# Antibody Fv mutations against a HigA family antitoxin

The Fv covered a largely helical surface, with both hydrophobic and charged side chains, on a HigA family addiction module antidote protein from Pseudomonadota. All structures and binding effects here were computed, not measured, and should be read as predictions.

Target sequence: MTAAAHHPGGVLAQRLEAVGVSPTELARQLGVPANRVTQIINGKRGVTGDSALRFAHWFGDAPEFWMNLQSRYDLELAEAESGRAIRSLPTGPAVRGHKPNRHVKST

Starting Fv: VH: QVQLVQSGAEVKKPGSSVKVSCKASGGTDSRYFISWVRQAPGQGLEYLGWINPDYGVTKYNEKFKGRVTITADKSTSTAYMELSSLRSEDTAVYYCARHPLPFTGDNEKFYWGQGTMVTVSS VL: DVVMTQSPLSLPVTLGQPASISCRSSQSLLEGGYYDYLYWFQQRPGQSPRRLIYKASNRDSGVPDRFSGSGSGTDFTLKISRVEAEDVGVYYCMQVFQLPYTFGQGTKLEIK

Structure prediction before any mutation:
């Protein structure tokens, strides 16, 4: 994993090593171009719903596992790029029961 | 249920080789590994390596420096572990284990053979 | 190699009392923030090992519910809520995160 973000391709690469299957052989069995698998492993391509379904089928996972890895990566990347700026933005109106102690105003 | 039966105990001289067999009875699944683990007398467990029988791919613990060879014959449901250039410190009980991929199937079982004592003495 | 460190190495316990065994790995066993690839095994005297726990906290079928696993990342614990006579043996943690797979040194559980 990189220090900046945890790309789903790292998980894919580690799993393939654990079963002794090359990225090219996985691509062949999934019926996809080899570069689709290698680009995901190298962090150059994200995991789409289609890829998630194919990986989950092959490994025996729920597809949600792969989509959650991608979601987490997307949030980590966005946080690194824009997190401070976003936290400076206003929040919406207070939710009832969220902050019961209110400031008393005077006009 | 899967049952793993290993070959019988062996007494070997230093410098020779031993080949231990591990035969599975019961169902098979293309998504399993056969691993080999050893345990010296009074000591803990030590991992030797595994085979993925579907692809014939093996991985070995580098500690054994090419002395270990793991093979499998899917048609007879039998795996083999050969350890060459035997030394006295190779005296141990050798276990085979059939197990799932680490990241698959929450209900998949981990099966062990009964162990094979290999004694290396001059 | 990933080093697995257990403590204690010897664990005398009174029947009916709880027992706790710690396992620490030299690196995280957590895959993608979701799965910890840590197994616990029991080896009764003179027998082959038997897996008790997979993925840090999941009990294998047929394992009594007095056994539980917990922890994540680098620190893991096996607990026995009430030790019974048949629990005597050596307990091993095993990482299955990266090759070569490695075991802890073992914890010998004995009845006082």
């Amino acid at each position: 994993m990189t220090a900046a973000a945890h790309h789903p391709g790292g998980v894919l690469a580690q799993r393939l090593e654990a079963v002794g299957v090359s990225p090219t052989e996985l691509a062949r069995q999934l019926g996809v171009p080899a570069n689709r698998v290698t680009q995901i492993i190298n962090g150059k391509r994200g995991v789409t719903g289609d890829s998630a379904l194919r990986f989950a089928h092959w490994f025996g996972d729920a597809p949600e596992f792969w989509m959650n890895l991608q979601s987490r990566y997307d949030l980590e990347l966005a946080e690194a790029e824009s997190g401070r700026a976003i936290r400076s933005l206003p929040t919406g109106p207070a939710v009832r029961g969220h902050k019961p102690n209110r400031h008393v105003k005077s006009t | 249920q899967v049952q793993l039966v290993q070959s019988g105990a062996e007494v070997k001289k230093p410098g020779s080789s031993v080949k231990v067999s591990c035969k599975a009875s019961g169902g098979t699944d293309s998504r399993y590994f056969i691993s080999w683990v050893r345990q010296a007398p009074g000591q803990g467990l030590e991992y030797l390596g595994w085979i993925n029988p579907d692809y014939g791919v093996t991985k070995y613990n580098e500690k054994f420096k090419g002395r270990v060879t793991i093979t499998a014959d899917k048609s007879t449901s039998t795996a083999y572990m050969e350890l060459s250039s035997l030394r006295s410190e190779d005296t141990a009980v050798y276990y085979c284990a059939r197990h799932p991929l680490p990241f698959t199937g929450d209900n998949e079982k981990f099966y062990w053979g009964q162990g094979t004592m290999v004694t290396v003495s001059s | 190699d990933v080093v697995m460190t257990q403590s204690p190495l010897s664990l005398p316990v009174t029947l009916g009392q709880p027992a706790s065994i710690s396992c620490r790995s030299s690196q995280s066993l957590l895959e993608g923030g979701y799965y910890d690839y840590l197994y616990w095994f029991q080896q009764r005297p003179g027998q082959s090992p038997r897996r008790l726990i997979y993925k840090a906290s999941n009990r294998d079928s047929g394992v009594p519910d007095r056994f539980s696993g917990s922890g994540s990342g680098t620190d893991f614990t096996l607990k026995i809520s009430r030790v019974e006579a048949e629990d005597v043996g050596v307990y091993y943690c095993m990482q299955v995160f990266q090759l070569p797979y490695t075991f802890g040194q073992g914890t010998k559980l004995e009845i006082k």

Numbering is sequential along each chain, and antibody residues are marked heavy or light. Initially, the heavy chain surrounded target A18 to V21 and reached W58 and F59. CDR-L1 lay against target V11, F65 and N68, with a salt bridge from light E31 to target R15. Each variant was made from the best design so far, called the parent.

## Heavy R31G

With heavy R31G in place, the target was predicted to be engaged far worse than by the parent. This CDR-H1 arginine had hydrogen-bonded to the backbone of target W58 and rested against F59. Glycine has no side chain to do either, which probably explained the loss, although the variant could not be placed reliably. Arginine stayed.

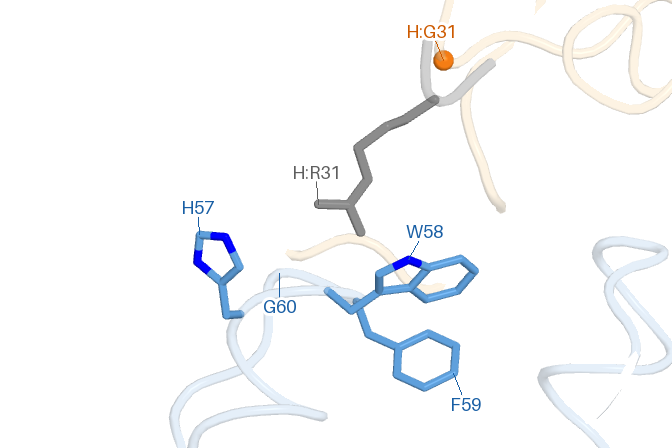
Heavy R31G, with the old side chain gray, the new residue orange, and target H57, W58, F59 and G60 blue. Here and below, any dashes link polar atoms that lie close in one sampled model; the text counts only contacts that most of the models share.

## Light F97Y

Versus the parent, light F97Y was modeled to bind about equally well. Both rings only grazed target Q14 from CDR-L3, so the hydroxyl appeared to add little. Elsewhere, heavy F33 lost contact with target A18. The mutation was not kept.

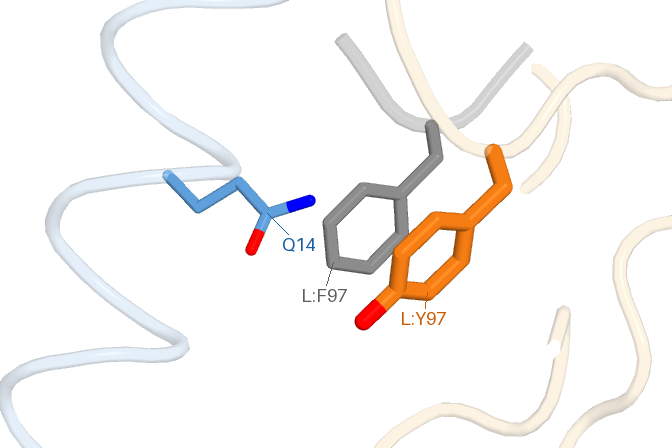
Light F97Y beside target Q14.

## Light F97L

Relative to the parent, light F97L was predicted to disfavor complex formation. Phenylalanine's faint contact with target Q14 did not explain this, and the variant's position was uncertain. Since tyrosine had been tolerated, an aromatic ring may have mattered here. The parent stood.

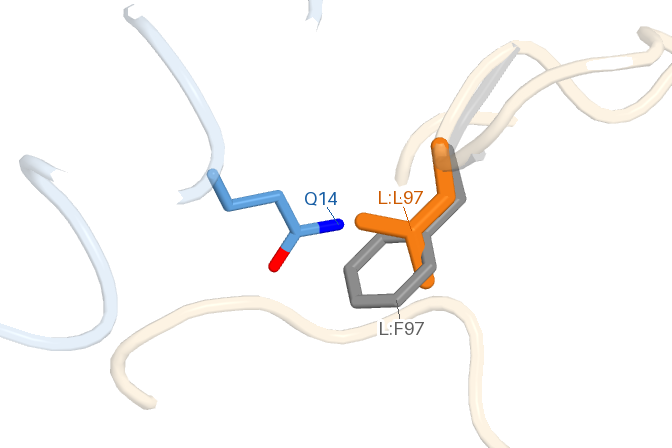
Light F97L laid onto the parent's pose, near target Q14.

## Heavy V57P

With heavy V57P, computed binding came out far weaker than for the parent. The CDR-H2 valine had lain against target G20. No dependable model of the complex emerged, but proline restricts the backbone and removes its amide hydrogen, so it may have distorted the loop. Valine was retained.

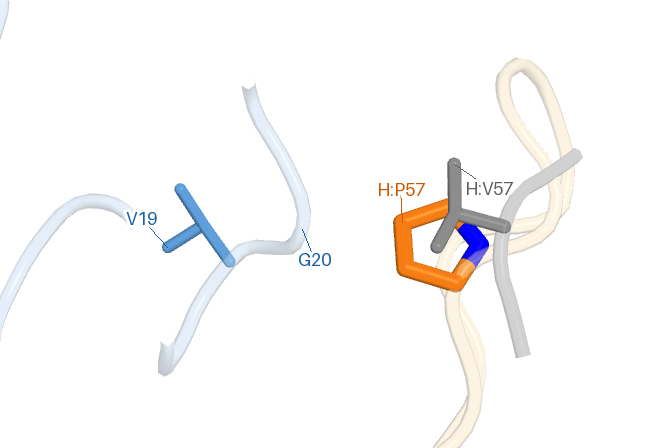
Heavy V57P near target V19 and G20.

## Heavy F33Y

Set against the parent, heavy F33Y showed inferior predicted binding and was dropped. Phenylalanine in CDR-H1 had packed against target A18 and V19, whereas tyrosine hardly reached them. A polar hydroxyl probably fitted poorly beside these small hydrophobic side chains.

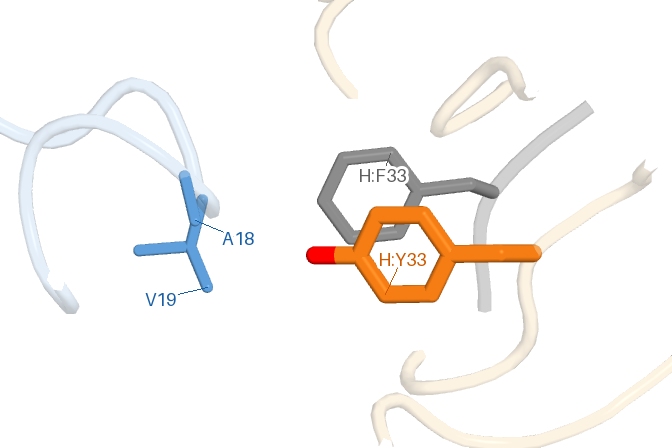
Heavy F33Y with target A18 and V19.

## Light G32I

Light G32I seemed to hurt modeled binding and was set aside. The CDR-L1 glycine had skimmed target L69 and R72. A branched side chain may have crowded that spot, though the variant's placement was too doubtful to tell.

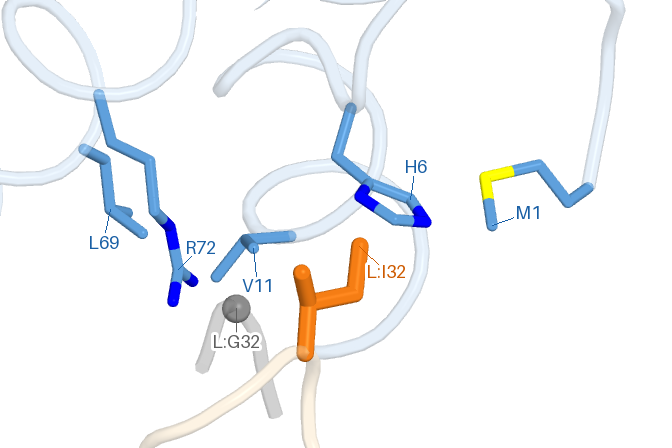
Light G32I with target V11, L69 and R72 among the surrounding residues.

## Light G32L

With light G32L in place, predicted engagement of the target was worse than for the parent. Again, no trustworthy arrangement was found. Both bulky replacements had fared poorly, suggesting a need for glycine's small size or backbone freedom near target L69 and R72. Glycine remained.

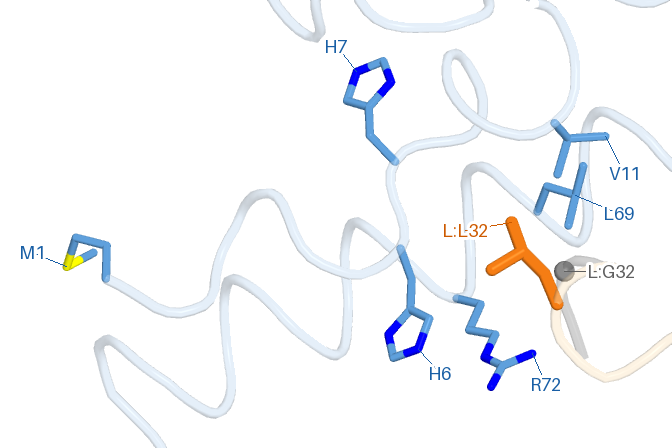
Light G32L with nearby target residues, including H7, V11, L69 and R72.

## Heavy L101Y

Versus the parent, heavy L101Y was predicted to bind better, and it was carried forward. Both CDR-H3 side chains contacted target V19, while heavy F33 and W50 lost their contacts with target A18. The broader ring may have covered V19 more fully, but the contacts alone did not account for the gain.

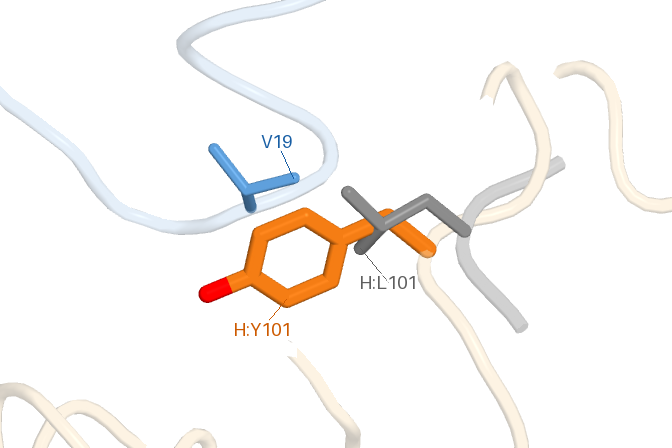
Heavy L101Y beside target V19.

## Light F97L with heavy Y101

Relative to the new parent, light F97L was predicted to strongly disfavor complex formation and was rejected. Light F97 now packed against target Q14 and hydrogen-bonded to it through its own backbone. Leucine kept only a glancing contact, and renewed packing of heavy W50 against target A18 apparently did not compensate.

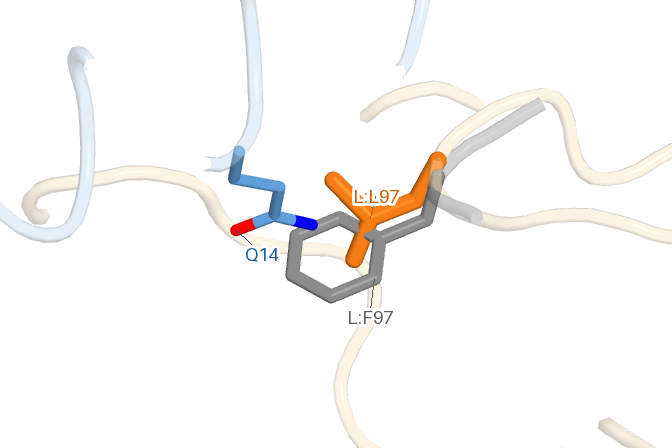
Light F97L next to target Q14.

## Heavy V57T

With heavy V57T, modeled binding came out about equal to the parent's, so valine stayed. Threonine, similar in shape, preserved the packing against target G20 and added a hydrogen bond to its backbone. That bond may only have repaid the cost of taking the hydroxyl out of water.

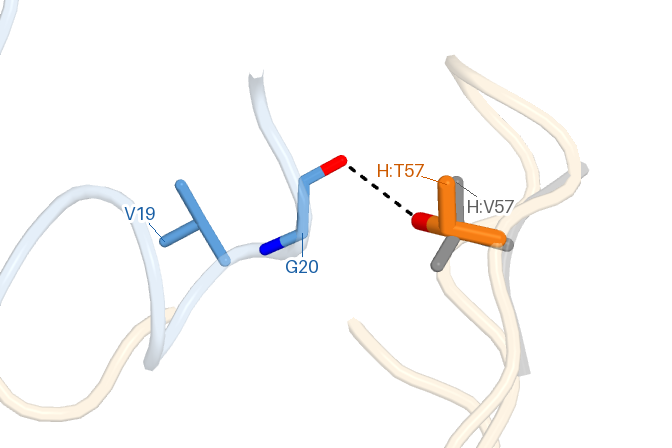
Heavy V57T with target V19 and G20.

## Heavy G105I

Compared with the parent, heavy G105I showed superior predicted binding and was adopted. This CDR-H3 position kept its backbone-to-backbone hydrogen bond with target G60, while isoleucine added packing against D61 and A62. Covering more of that target loop probably outweighed the loss of packing between light F97 and target Q14.

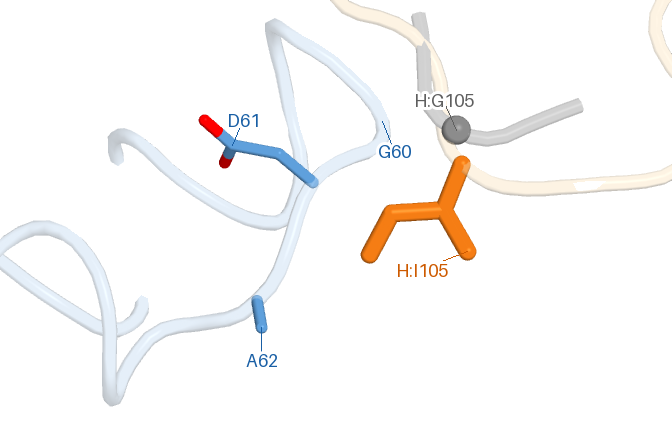
Heavy G105I alongside target G60, D61 and A62.

## Heavy F103E

Heavy F103E seemed to hurt computed binding severely and was discarded. The CDR-H3 phenylalanine had spanned target R15, V19 and F59. The variant had no convincing placement, but burying a carboxylate beside V19 and F59 was probably costly, even with the positive R15 nearby.

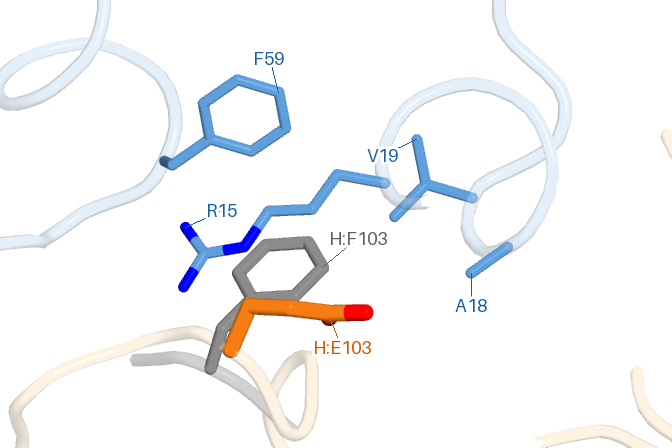
Heavy F103E among target R15, A18, V19 and F59.

## Heavy F103N

With heavy F103N in place, the target was predicted to be engaged worse than by the parent. Asparagine still touched target R15 but gave up V19 and F59, again suggesting a need for a large nonpolar side chain.

Heavy I105 also lost its hydrogen bond to target G60, and light Y34 its contact with target N68. New packing of heavy T104 against target F59 and light E31 against target R15 apparently fell short. Phenylalanine was retained.

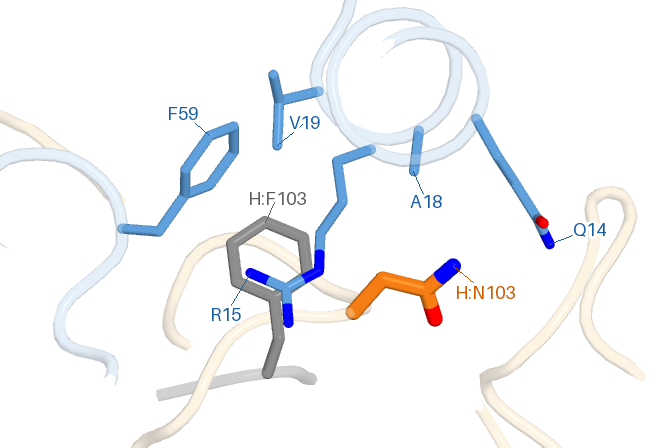
Heavy F103N among target Q14, R15, A18, V19 and F59.

## Heavy Y101D

Versus the parent, heavy Y101D was modeled to bind worse, so tyrosine stayed. Aspartate still contacted target V19, and heavy F103 gained contact with target A18. Leucine, tyrosine and aspartate had all reached V19, so the difference probably lay in chemistry: a short, charged side chain makes a poor cover for valine.

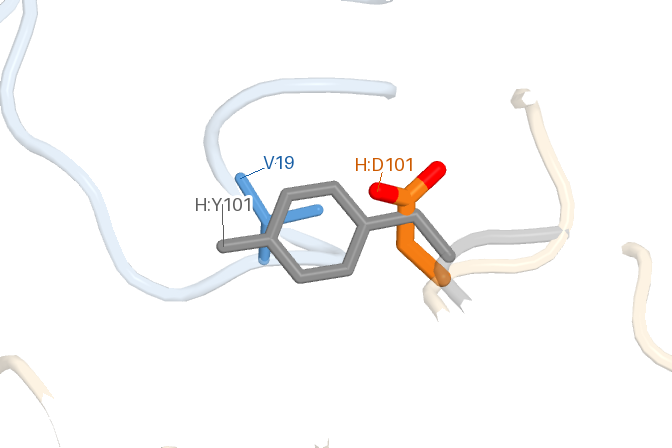
Heavy Y101D beside target V19.

## Light Q98H

Relative to the parent, light Q98H was predicted to favor complex formation, and this variant became the parent. Glutamine in CDR-L3 had made no lasting target contact. Histidine brushed target Q14, and neighboring light F97 regained its packing there, so the benefit may have come indirectly through loop positioning.

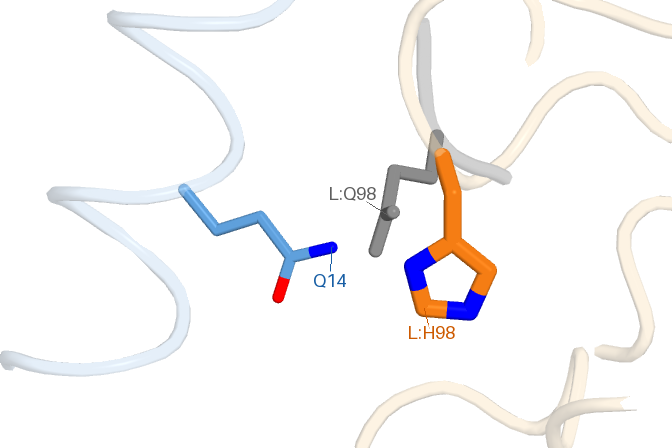
Light Q98H near target Q14.

## Heavy Y55F

With heavy Y55F, computed binding came out about level with the parent's. Both CDR-H2 rings lay against target V21 and E25. Removing the hydroxyl cost the hydrogen bond to target Q29, while the ring gained contact with W58, apparently an even trade. The mutation was not adopted.

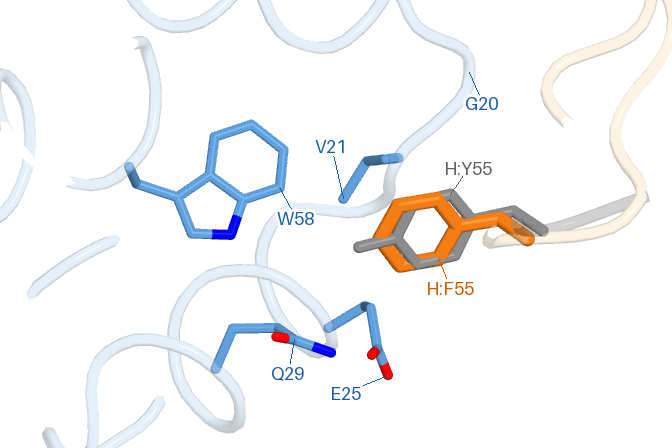
Heavy Y55F with target G20, V21, E25, Q29 and W58.

## Light L99F

Set against the parent, light L99F was essentially indistinguishable in predicted binding and was not kept. The CDR-L3 leucine had grazed target E17 and A18, while phenylalanine made no consistent contact.

Elsewhere, heavy W50 shifted from target V19 to G20, heavy Y55 hydrogen-bonded to target E25, and heavy Y101 reached target W58. These gains may have offset heavy F103 losing contact with target V19 and F59.

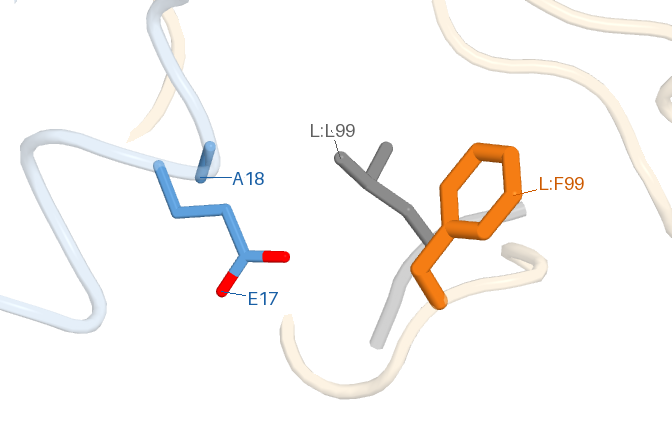
Light L99F near target E17 and A18.

## Heavy L101Y, heavy G105I and light Q98H together

The best design carried these three mutations. It was predicted to bind far better than the starting Fv, and its interface was modeled with confidence.

Final Fv: VH: QVQLVQSGAEVKKPGSSVKVSCKASGGTDSRYFISWVRQAPGQGLEYLGWINPDYGVTKYNEKFKGRVTITADKSTSTAYMELSSLRSEDTAVYYCARHPYPFTIDNEKFYWGQGTMVTVSS VL: DVVMTQSPLSLPVTLGQPASISCRSSQSLLEGGYYDYLYWFQQRPGQSPRRLIYKASNRDSGVPDRFSGSGSGTDFTLKISRVEAEDVGVYYCMQVFHLPYTFGQGTKLEIK

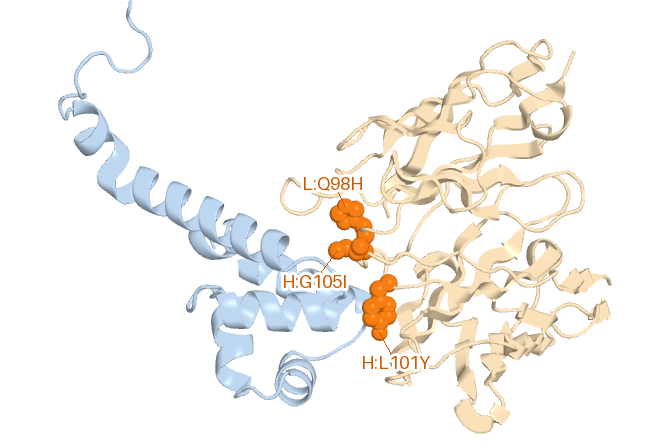
The final complex, with the target pale blue, the Fv pale orange, and the side chains from heavy L101Y, heavy G105I and light Q98H as orange spheres.

## What this target wants from a binder

The predictions favored aromatic cover over target V19, from heavy F33, Y101 and F103, with F103 also reaching target R15 and F59. They favored heavy R31 for bonding to the backbone of target W58, and a hydrophobic isoleucine at heavy 105 against target D61 and A62. Near target Q14, they preferred an aromatic residue at light 97 with histidine at light 98. The salt bridge from light E31 to target R15 and the packing of light Y34 and Y35 against target F65 were present in the final model, but those positions were not varied.

The models disfavored acidic residues at heavy 101 and 103, asparagine at heavy 103, tyrosine at heavy 33, glycine at heavy 31, proline at heavy 57 and bulky aliphatic residues at light 32. Hydroxyls at heavy 55, heavy 57 and light 97 made little predicted difference when the side chain's shape was otherwise preserved.